# Fitting an antibody to a cellulose-binding domain

How can a binder grip a surface that offers an exposed tryptophan among mostly small, polar residues? The ring needs covering, while its neighbours need partners that can replace their hydrogen bonds to water. This site lies on the CBM2 domain of exoglucanase A from Cellulomonas fimi, and the binder is an antibody Fv. All structures and outcomes here are computed rather than measured, so real binding may differ.

Target sequence: QAATSGGCTVKYSASSWNTGFTGTVEVKNNGTAALNGWTLGFSFADGQKVSQGWSAEWSQSGTAVTAKNAPWNGTLAAGSSVSIGFNGTHNGTNTAPTAFTLNGVACTLG

Starting design: VH: QVQLVQSGAEVKKPGASVKVSCKASGYTFTDYFMHWVRQAPGQGLEWMGRINSERGTTKYAPRLQDRVTMTRDTSTSTVYMELSSLRSEDTAVYYCAREKFYSESGLDVWGQGTTVTVSS VL: DVVMTQSPLSLPVTLGQPASISCKSSQSLLNGFGNLLLNWFQQRPGQSPRRLIYKASDRDSGVPDRFSGSGSGTDFTLKISRVEAEDVGVYYCMQAFSSSLTFGQGTRLEIK

Co-folded model of the target and the binder:
Amino acid sequence: QAATSGGCTVKYSASSWNTGFTGTVEVKNNGTAALNGWTLGFSFADGQKVSQGWSAEWSQSGTAVTAKNAPWNGTLAAGSSVSIGFNGTHNGTNTAPTAFTLNGVACTLG
Amino acid sequence: QVQLVQSGAEVKKPGASVKVSCKASGYTFTDYFMHWVRQAPGQGLEWMGRINSERGTTKYAPRLQDRVTMTRDTSTSTVYMELSSLRSEDTAVYYCAREKFYSESGLDVWGQGTTVTVSS
Amino acid sequence: DVVMTQSPLSLPVTLGQPASISCKSSQSLLNGFGNLLLNWFQQRPGQSPRRLIYKASDRDSGVPDRFSGSGSGTDFTLKISRVEAEDVGVYYCMQAFSSSLTFGQGTRLEIK
């Protein structure tokens, strides 16, 4: 069970303005089995804050952000993707996260 | 009571530099940007740049970036704006104004202004 | 840079009458949260600018309710329902969408 062969791919993008942004995240299950329940994890480097999010249960502690599946999208089939998003704020610098985990397993950046 | 108190008026010759201070009180200094805006006599408002009071990072108007430097001292809650290679066109009132992080509310509190006169 | 254009640049008004000032931006100031990032300032003679309105329509604390702001996308209006003598001064719009702030040219309000 190689860590990279059963992995995930994350595409992250942000549309930014002065002190706010909208983030969009696409998570692909590259594994051979469906995930039943998933949690995406990542960290912000620049003090960004999640204010509202959709299509997942978003939470944040310090720099660490988690997005847990909503009640209706918890099954992520092999080879399939889910799109989630959030509104956030920043203090003038809005560097994209560089590392993502899905259920604790590192994803590649897409 | 929130206040931004600026240093006094300056008279300078062309080619000199000026450094204007803006001392903040009555709020958490490191939760804000400090902007500088100037107004030539009889003219409108021109944005010069901003400094993140917490991190010290800056963004300057492209027309001034070669001549303006902004710094801050968190221990005294003071921001400084230095403009070098002064020209007669730099004669203006210089204002500091704050913007709260994360608020999307723009500039809410302004200093009283500092008159800088550049003449030969 | 976002260009802000005000009209009129000079606005003589009779005391007690309404006044209206237009501000147009070269791009939409609507952010992803649904907010319009436009400030209005008043500068009385000899004074620093004072914020009246933020987010296009939200009145700042202590600003009389005769001042109101409205707008959509690129077109914004400041209204004074009944002009008083203390309202004399120059009014500026400013976009706060970009981190590089820009102002309109100003509208001088005078009592005729």

Binder residues are marked HC (heavy chain) or LC (light chain), and unmarked residues belong to the target. Numbering is sequential along each chain. Each variant is built on and compared with the working design, the best so far.

## 1. LC F33->N

LC F33, in CDR-L1, rests against W17, N87 and T89. Does LC F33->N improve recognition of the target?

No, predicted recognition is about the same, and the starting design stays. The asparagine hydrogen-bonds to N87, which may offset the lost ring packing. Several HC contacts with N91 disappear.

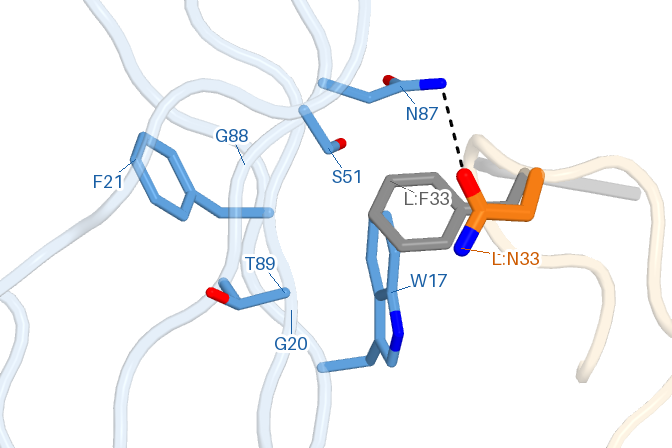
LC F33->N near W17, N87 and T89, with the old side chain gray, the new one orange and target residues blue. Here and below, any dashes link polar atoms that lie close in one sampled model; the discussion ignores those that don't recur across predictions.

## 2. LC F33->L

What is the binding consequence of LC F33->L, which replaces the same ring beside W17, N87 and T89 with a branched hydrocarbon?

Predicted binding is greatly reduced, and the mutation is dropped. No reliable bound arrangement emerges. Leucine may fall short because it offers neither a flat aromatic face nor asparagine's hydrogen bonding.

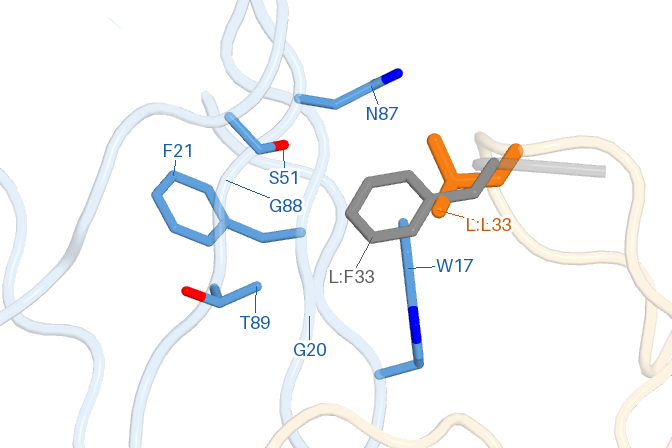
LC F33->L beside W17, N87 and T89.

## 3. HC F101->L, HC Y102->N and LC N31->Y

In CDR-H3, HC F101 touches N91, and HC Y102 lies against K49, T89, H90 and N91. In CDR-L1, LC N31 meets W17. Does combining HC F101->L, HC Y102->N and LC N31->Y gain or lose affinity?

The variant loses a great deal of predicted affinity and is set aside. Its placement is too uncertain to read contacts from, and no single mutation can be blamed.

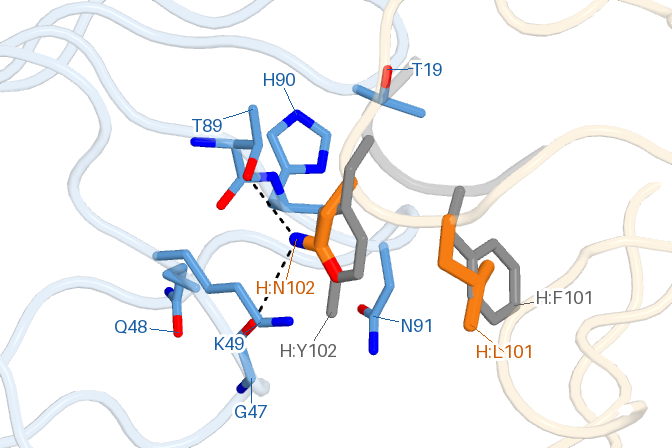
HC Y102->N and HC F101->L near K49, T89, H90 and N91.

## 4. LC L37->W

LC L37, in CDR-L1, only grazes W17. Does LC L37->W make the association less stable?

Yes, the modelled association is far less stable, so leucine stays. The complex cannot be predicted with confidence, but a bulky indole could crowd the space around W17.

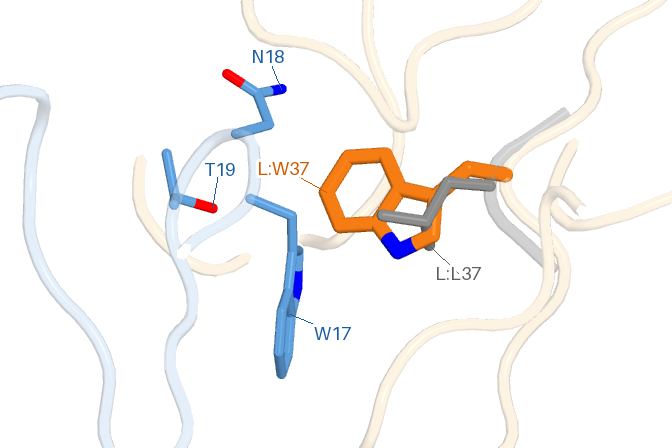
LC L37->W with W17, N18 and T19.

## 5. LC L36->N, LC A96->D and LC L101->F

LC A96, in CDR-L3, hydrogen-bonds to N18 through its backbone. LC L36 in CDR-L1 and LC L101 in CDR-L3 make no lasting target contact. Should I expect LC L36->N, LC A96->D and LC L101->F together to boost binding?

Yes, a boost is predicted, and all three enter the working design. LC D96 keeps the backbone bond, LC F101 brushes N18, and LC N36 stays off the target. HC E104 loses its hydrogen bond to W17. These contacts do not explain the gain or single out a mutation.

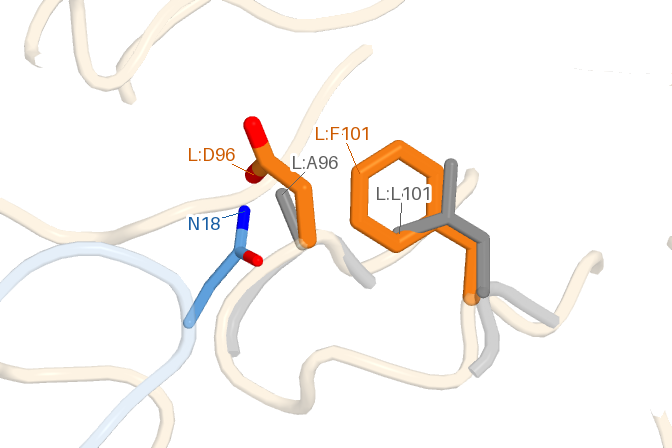
LC A96->D and LC L101->F beside N18.

## 6. HC K100->E

HC K100, in CDR-H3, has no consistent partner on the target. Does the HC K100->E variant bind more tightly than the working design?

Yes, it is predicted to bind slightly more tightly, and the mutation is kept. Glutamate finds no target partner either, so the charge reversal may act through loop shape or electrostatics.

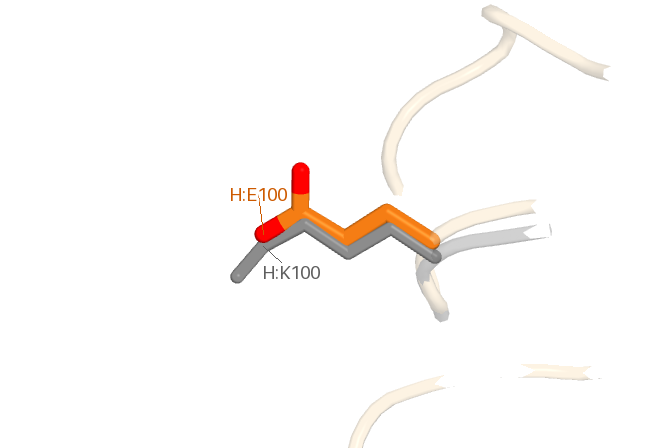
HC K100->E, with no target residue close enough to draw.

## 7. LC F33->I

LC F33 now lies against W17, S51, N87, G88 and T89. Does LC F33->I confer better recognition?

No, predicted recognition worsens, and phenylalanine stays. Isoleucine reaches only W17 and N87. Backbone hydrogen bonds from LC G32 to N87 and LC D96 to N18 vanish, although HC E104 and LC L37 gain contact with W17. As with leucine, hydrophobicity alone seems a poor substitute for the ring.

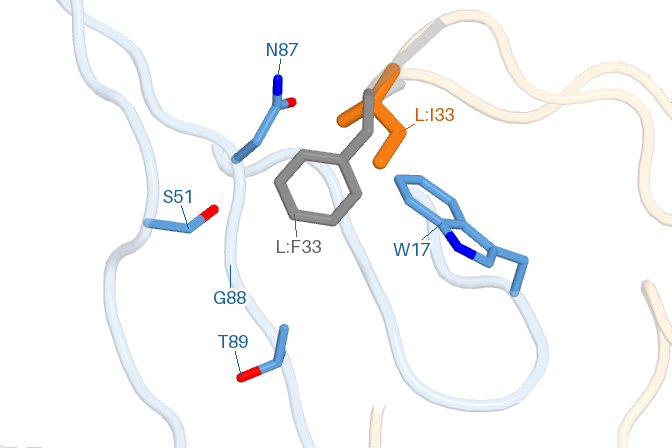
LC F33->I among W17, S51, N87, G88 and T89.

## 8. HC S103->T

HC S103, in CDR-H3, does not steadily touch the target. What does HC S103->T do to binding?

Computed binding is slightly enhanced, and the mutation is carried forward. Threonine also stays off the target, but neighbouring HC E104 regains its hydrogen bond to W17. The branched side chain may steady the loop.

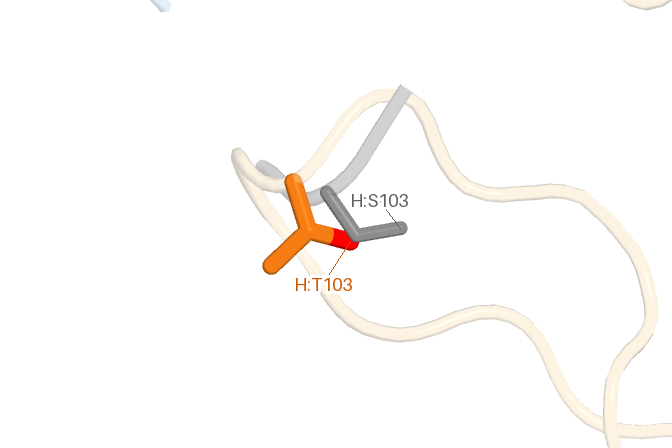
HC S103->T, with no target residue within drawing range.

## 9. HC Y102->N

HC Y102 lies along K49, T89, H90 and N91 and hydrogen-bonds to the G47 backbone. Does HC Y102->N alone gain or lose affinity?

It loses a little predicted affinity, so tyrosine is retained. Asparagine touches T89 and hydrogen-bonds to N91, perhaps partly making up for its shorter reach. Losses elsewhere include the HC E104 bond to W17 and the HC R55 salt bridge with D46. So mild a decline suggests that this mutation alone does not explain variant 3.

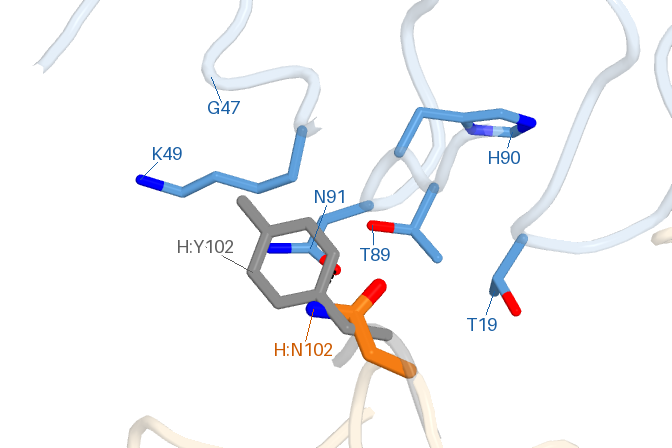
HC Y102->N near G47, K49, T89, H90 and N91.

## 10. HC E54->T

HC E54, in CDR-H2, just skims N91. Does HC E54->T destabilise the association?

No, modelled stability is about the same, and the working design stands. Threonine has no regular target contact. The HC R55 salt bridge and some HC packing at N91 and G92 go, while LC L37 meets W17. This position appears to contribute little.

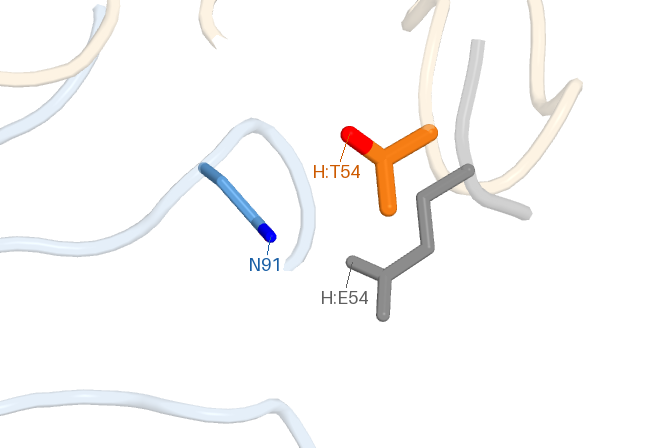
HC E54->T beside N91.

## 11. LC F33->N

LC F33 now touches W17, S51, Q52, N87, G88 and T89. Should I expect LC F33->N to boost binding in this newer background?

No, expect essentially no change, and phenylalanine remains. Asparagine again hydrogen-bonds to N87, while HC R55 trades its salt bridge for hydrogen bonds to N91 and T93. The repeat suggests that this partly polar patch accepts an amide about as well as a ring.

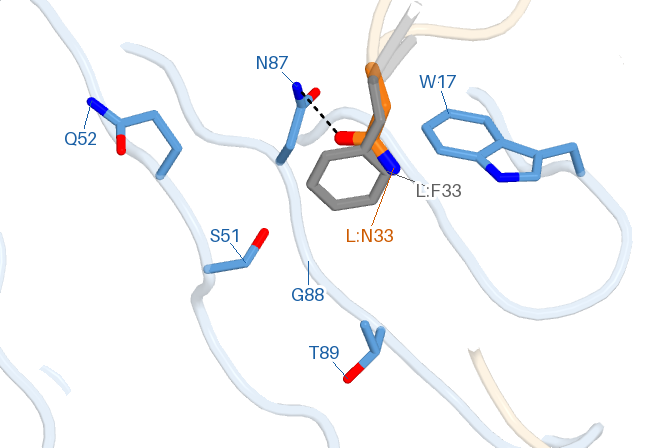
LC F33->N with W17, S51, Q52, N87, G88 and T89.

## 12. LC F97->L

LC F97, in CDR-L3, leans on W17, and its backbone hydrogen-bonds to that of N18. Does the LC F97->L variant bind more tightly?

No, predicted binding is weaker, and the variant is dropped. Leucine preserves both interactions, but the LC G32 bond to N87 and HC contacts with G92 and D46 are lost. A phenyl ring probably fits the tryptophan better than an aliphatic chain does.

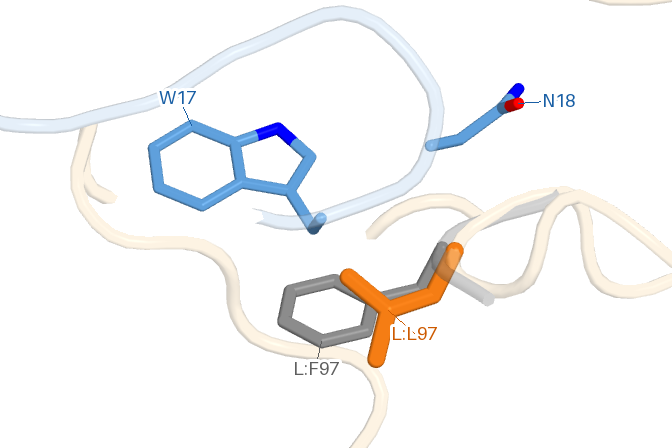
LC F97->L next to W17 and N18.

## 13. LC D96->A

LC D96 holds N18 through a backbone hydrogen bond. Does the reversion LC D96->A improve recognition?

No, modelled recognition worsens, so aspartate stays. Alanine makes the same bond, yet HC Y102 lets go of G47 and K49, HC R55 loses D46, and HC E104 gains contacts around W17 and T19. The result supports a role for aspartate in variant 5's gain, perhaps by helping to arrange the loops.

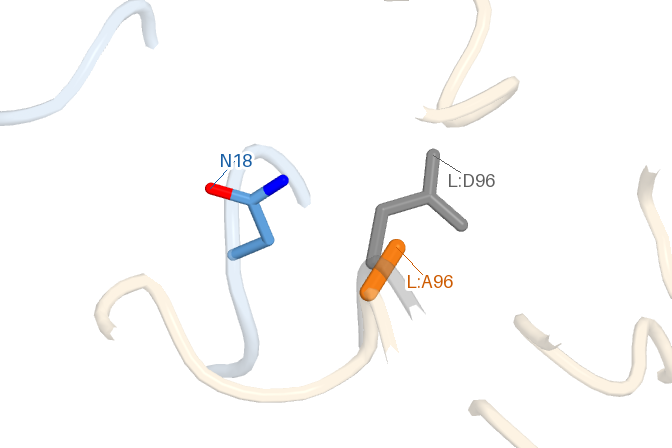
LC D96->A beside N18.

## 14. HC E54->A

HC E54 makes only glancing contact with N91. What is the binding consequence of trimming it with HC E54->A?

Predicted binding is essentially unaltered, and the mutation is not adopted. Alanine does not engage the target, and HC contacts with D46, G47 and G92 lapse. As with threonine, the glutamate looks dispensable.

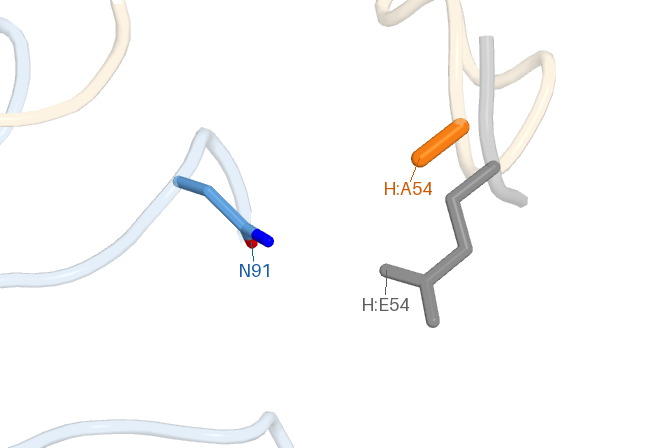
HC E54->A near N91.

## 15. LC F33->L, LC S99->N and LC F101->L

LC F33 spans W17, S51, Q52 and N87 through T89. In CDR-L3, LC S99 grazes N18 and LC F101 now sits against it. Do LC F33->L, LC S99->N and LC F101->L together gain or lose affinity?

Predicted affinity falls sharply, and none is kept. LC L33 touches only W17 and N87, LC N99 brushes N18 and G92, and LC L101 loses hold of N18. Variant 2 makes LC F33->L a likely contributor, though the other mutations may share the blame.

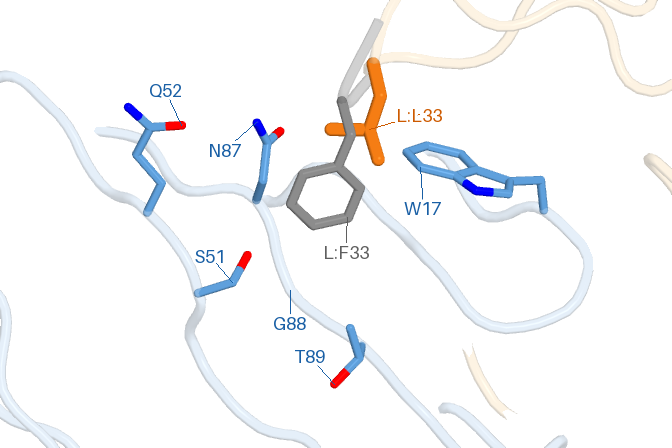
LC F33->L among W17, S51, Q52, N87, G88 and T89.

## 16. LC S98->E

LC S98, in CDR-L3, scarcely reaches N18. Does LC S98->E make the association less stable?

No, computed stability is about the same, and serine stays. Glutamate touches N18 just as lightly, and HC F33 loses contact with T19. The added charge seems to find no useful partner.

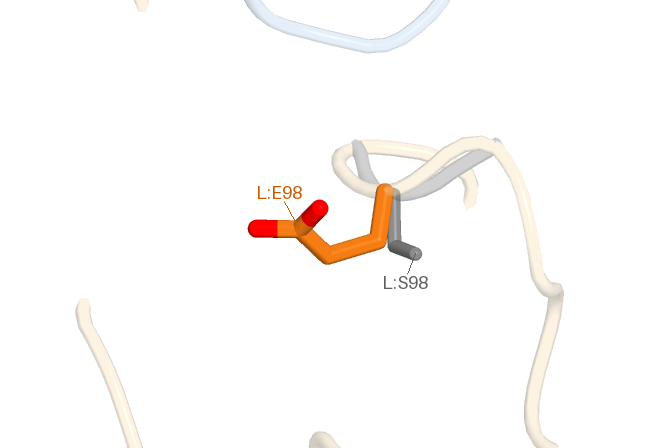
LC S98->E, with no target residue near enough to show.

## 17. HC F101->K

HC F101, in CDR-H3, rests its ring on N91. Should I expect HC F101->K to boost binding?

Yes, a boost is predicted, and lysine joins the working design. It makes no persistent target contact. HC Y102 gains T19, while HC F33 loses N91 and G92 and HC R55 loses D46. The contacts do not explain the gain; lysine may suit a solvent-facing position or complement nearby HC glutamates.

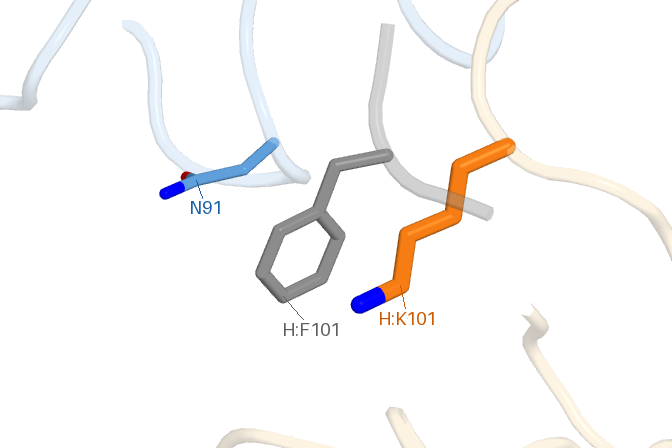
HC F101->K beside N91.

## 18. LC S99->Y

LC S99 has only a faint contact with N18. Does the LC S99->Y variant bind more tightly than the working design?

No, predicted binding is essentially unchanged, and serine is retained. Tyrosine still only skims N18, suggesting that its bulk goes unused. HC K59 gains packing and a hydrogen bond at G92 without evident benefit.

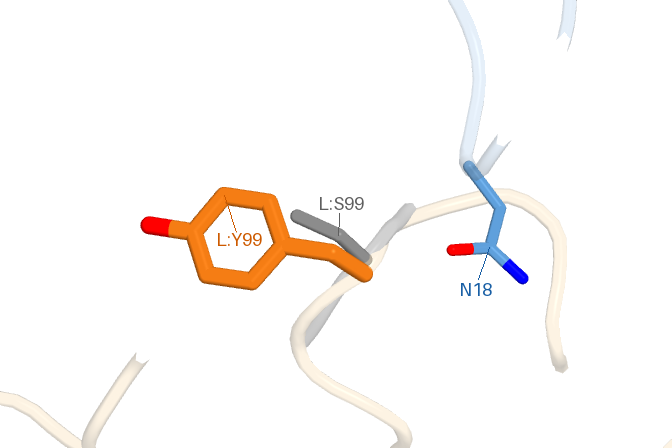
LC S99->Y near N18.

## What does this target want from a binder?

The best design overall is variant 17: VH: QVQLVQSGAEVKKPGASVKVSCKASGYTFTDYFMHWVRQAPGQGLEWMGRINSERGTTKYAPRLQDRVTMTRDTSTSTVYMELSSLRSEDTAVYYCAREEKYTESGLDVWGQGTTVTVSS VL: DVVMTQSPLSLPVTLGQPASISCKSSQSLLNGFGNNLLNWFQQRPGQSPRRLIYKASDRDSGVPDRFSGSGSGTDFTLKISRVEAEDVGVYYCMQDFSSSFTFGQGTRLEIK

It carries HC K100->E, HC F101->K, HC S103->T, LC L36->N, LC A96->D and LC L101->F. It is predicted to bind far better than the starting design, with moderate confidence in the modelled interface.

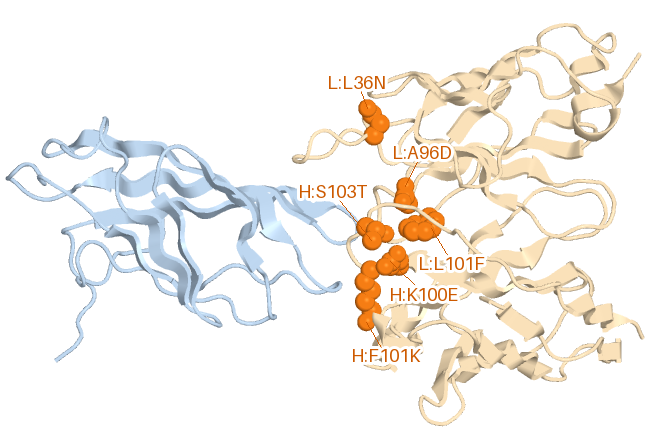
The whole final complex, with the target pale blue, the binder pale orange and side chains that differ from the start as orange spheres.

The predictions favor surrounding W17 while supplying hydrogen bonds to its polar neighbours. LC N31, LC F33 and LC F97 lie against W17, and HC E104 hydrogen-bonds to it. N18 is held by HC R50, HC E99 and the LC F97 backbone, and N87 by the LC G32 backbone. HC F33 and HC Y102 cover T19, with the tyrosine also reaching T89.

Among the side chains tried, the predictions prefer phenylalanine at LC 97, phenylalanine or asparagine at LC 33 and, slightly, tyrosine at HC 102. They also favor aspartate at LC 96 and lysine at HC 101, with smaller gains from glutamate at HC 100 and threonine at HC 103, all apparently acting indirectly. The mutations at HC 54 and LC 98, and tyrosine at LC 99, make little difference, and the salt bridge to D46 appears dispensable.

The predictions argue against tryptophan at LC 37 and against swapping the rings beside W17 for branched aliphatic side chains.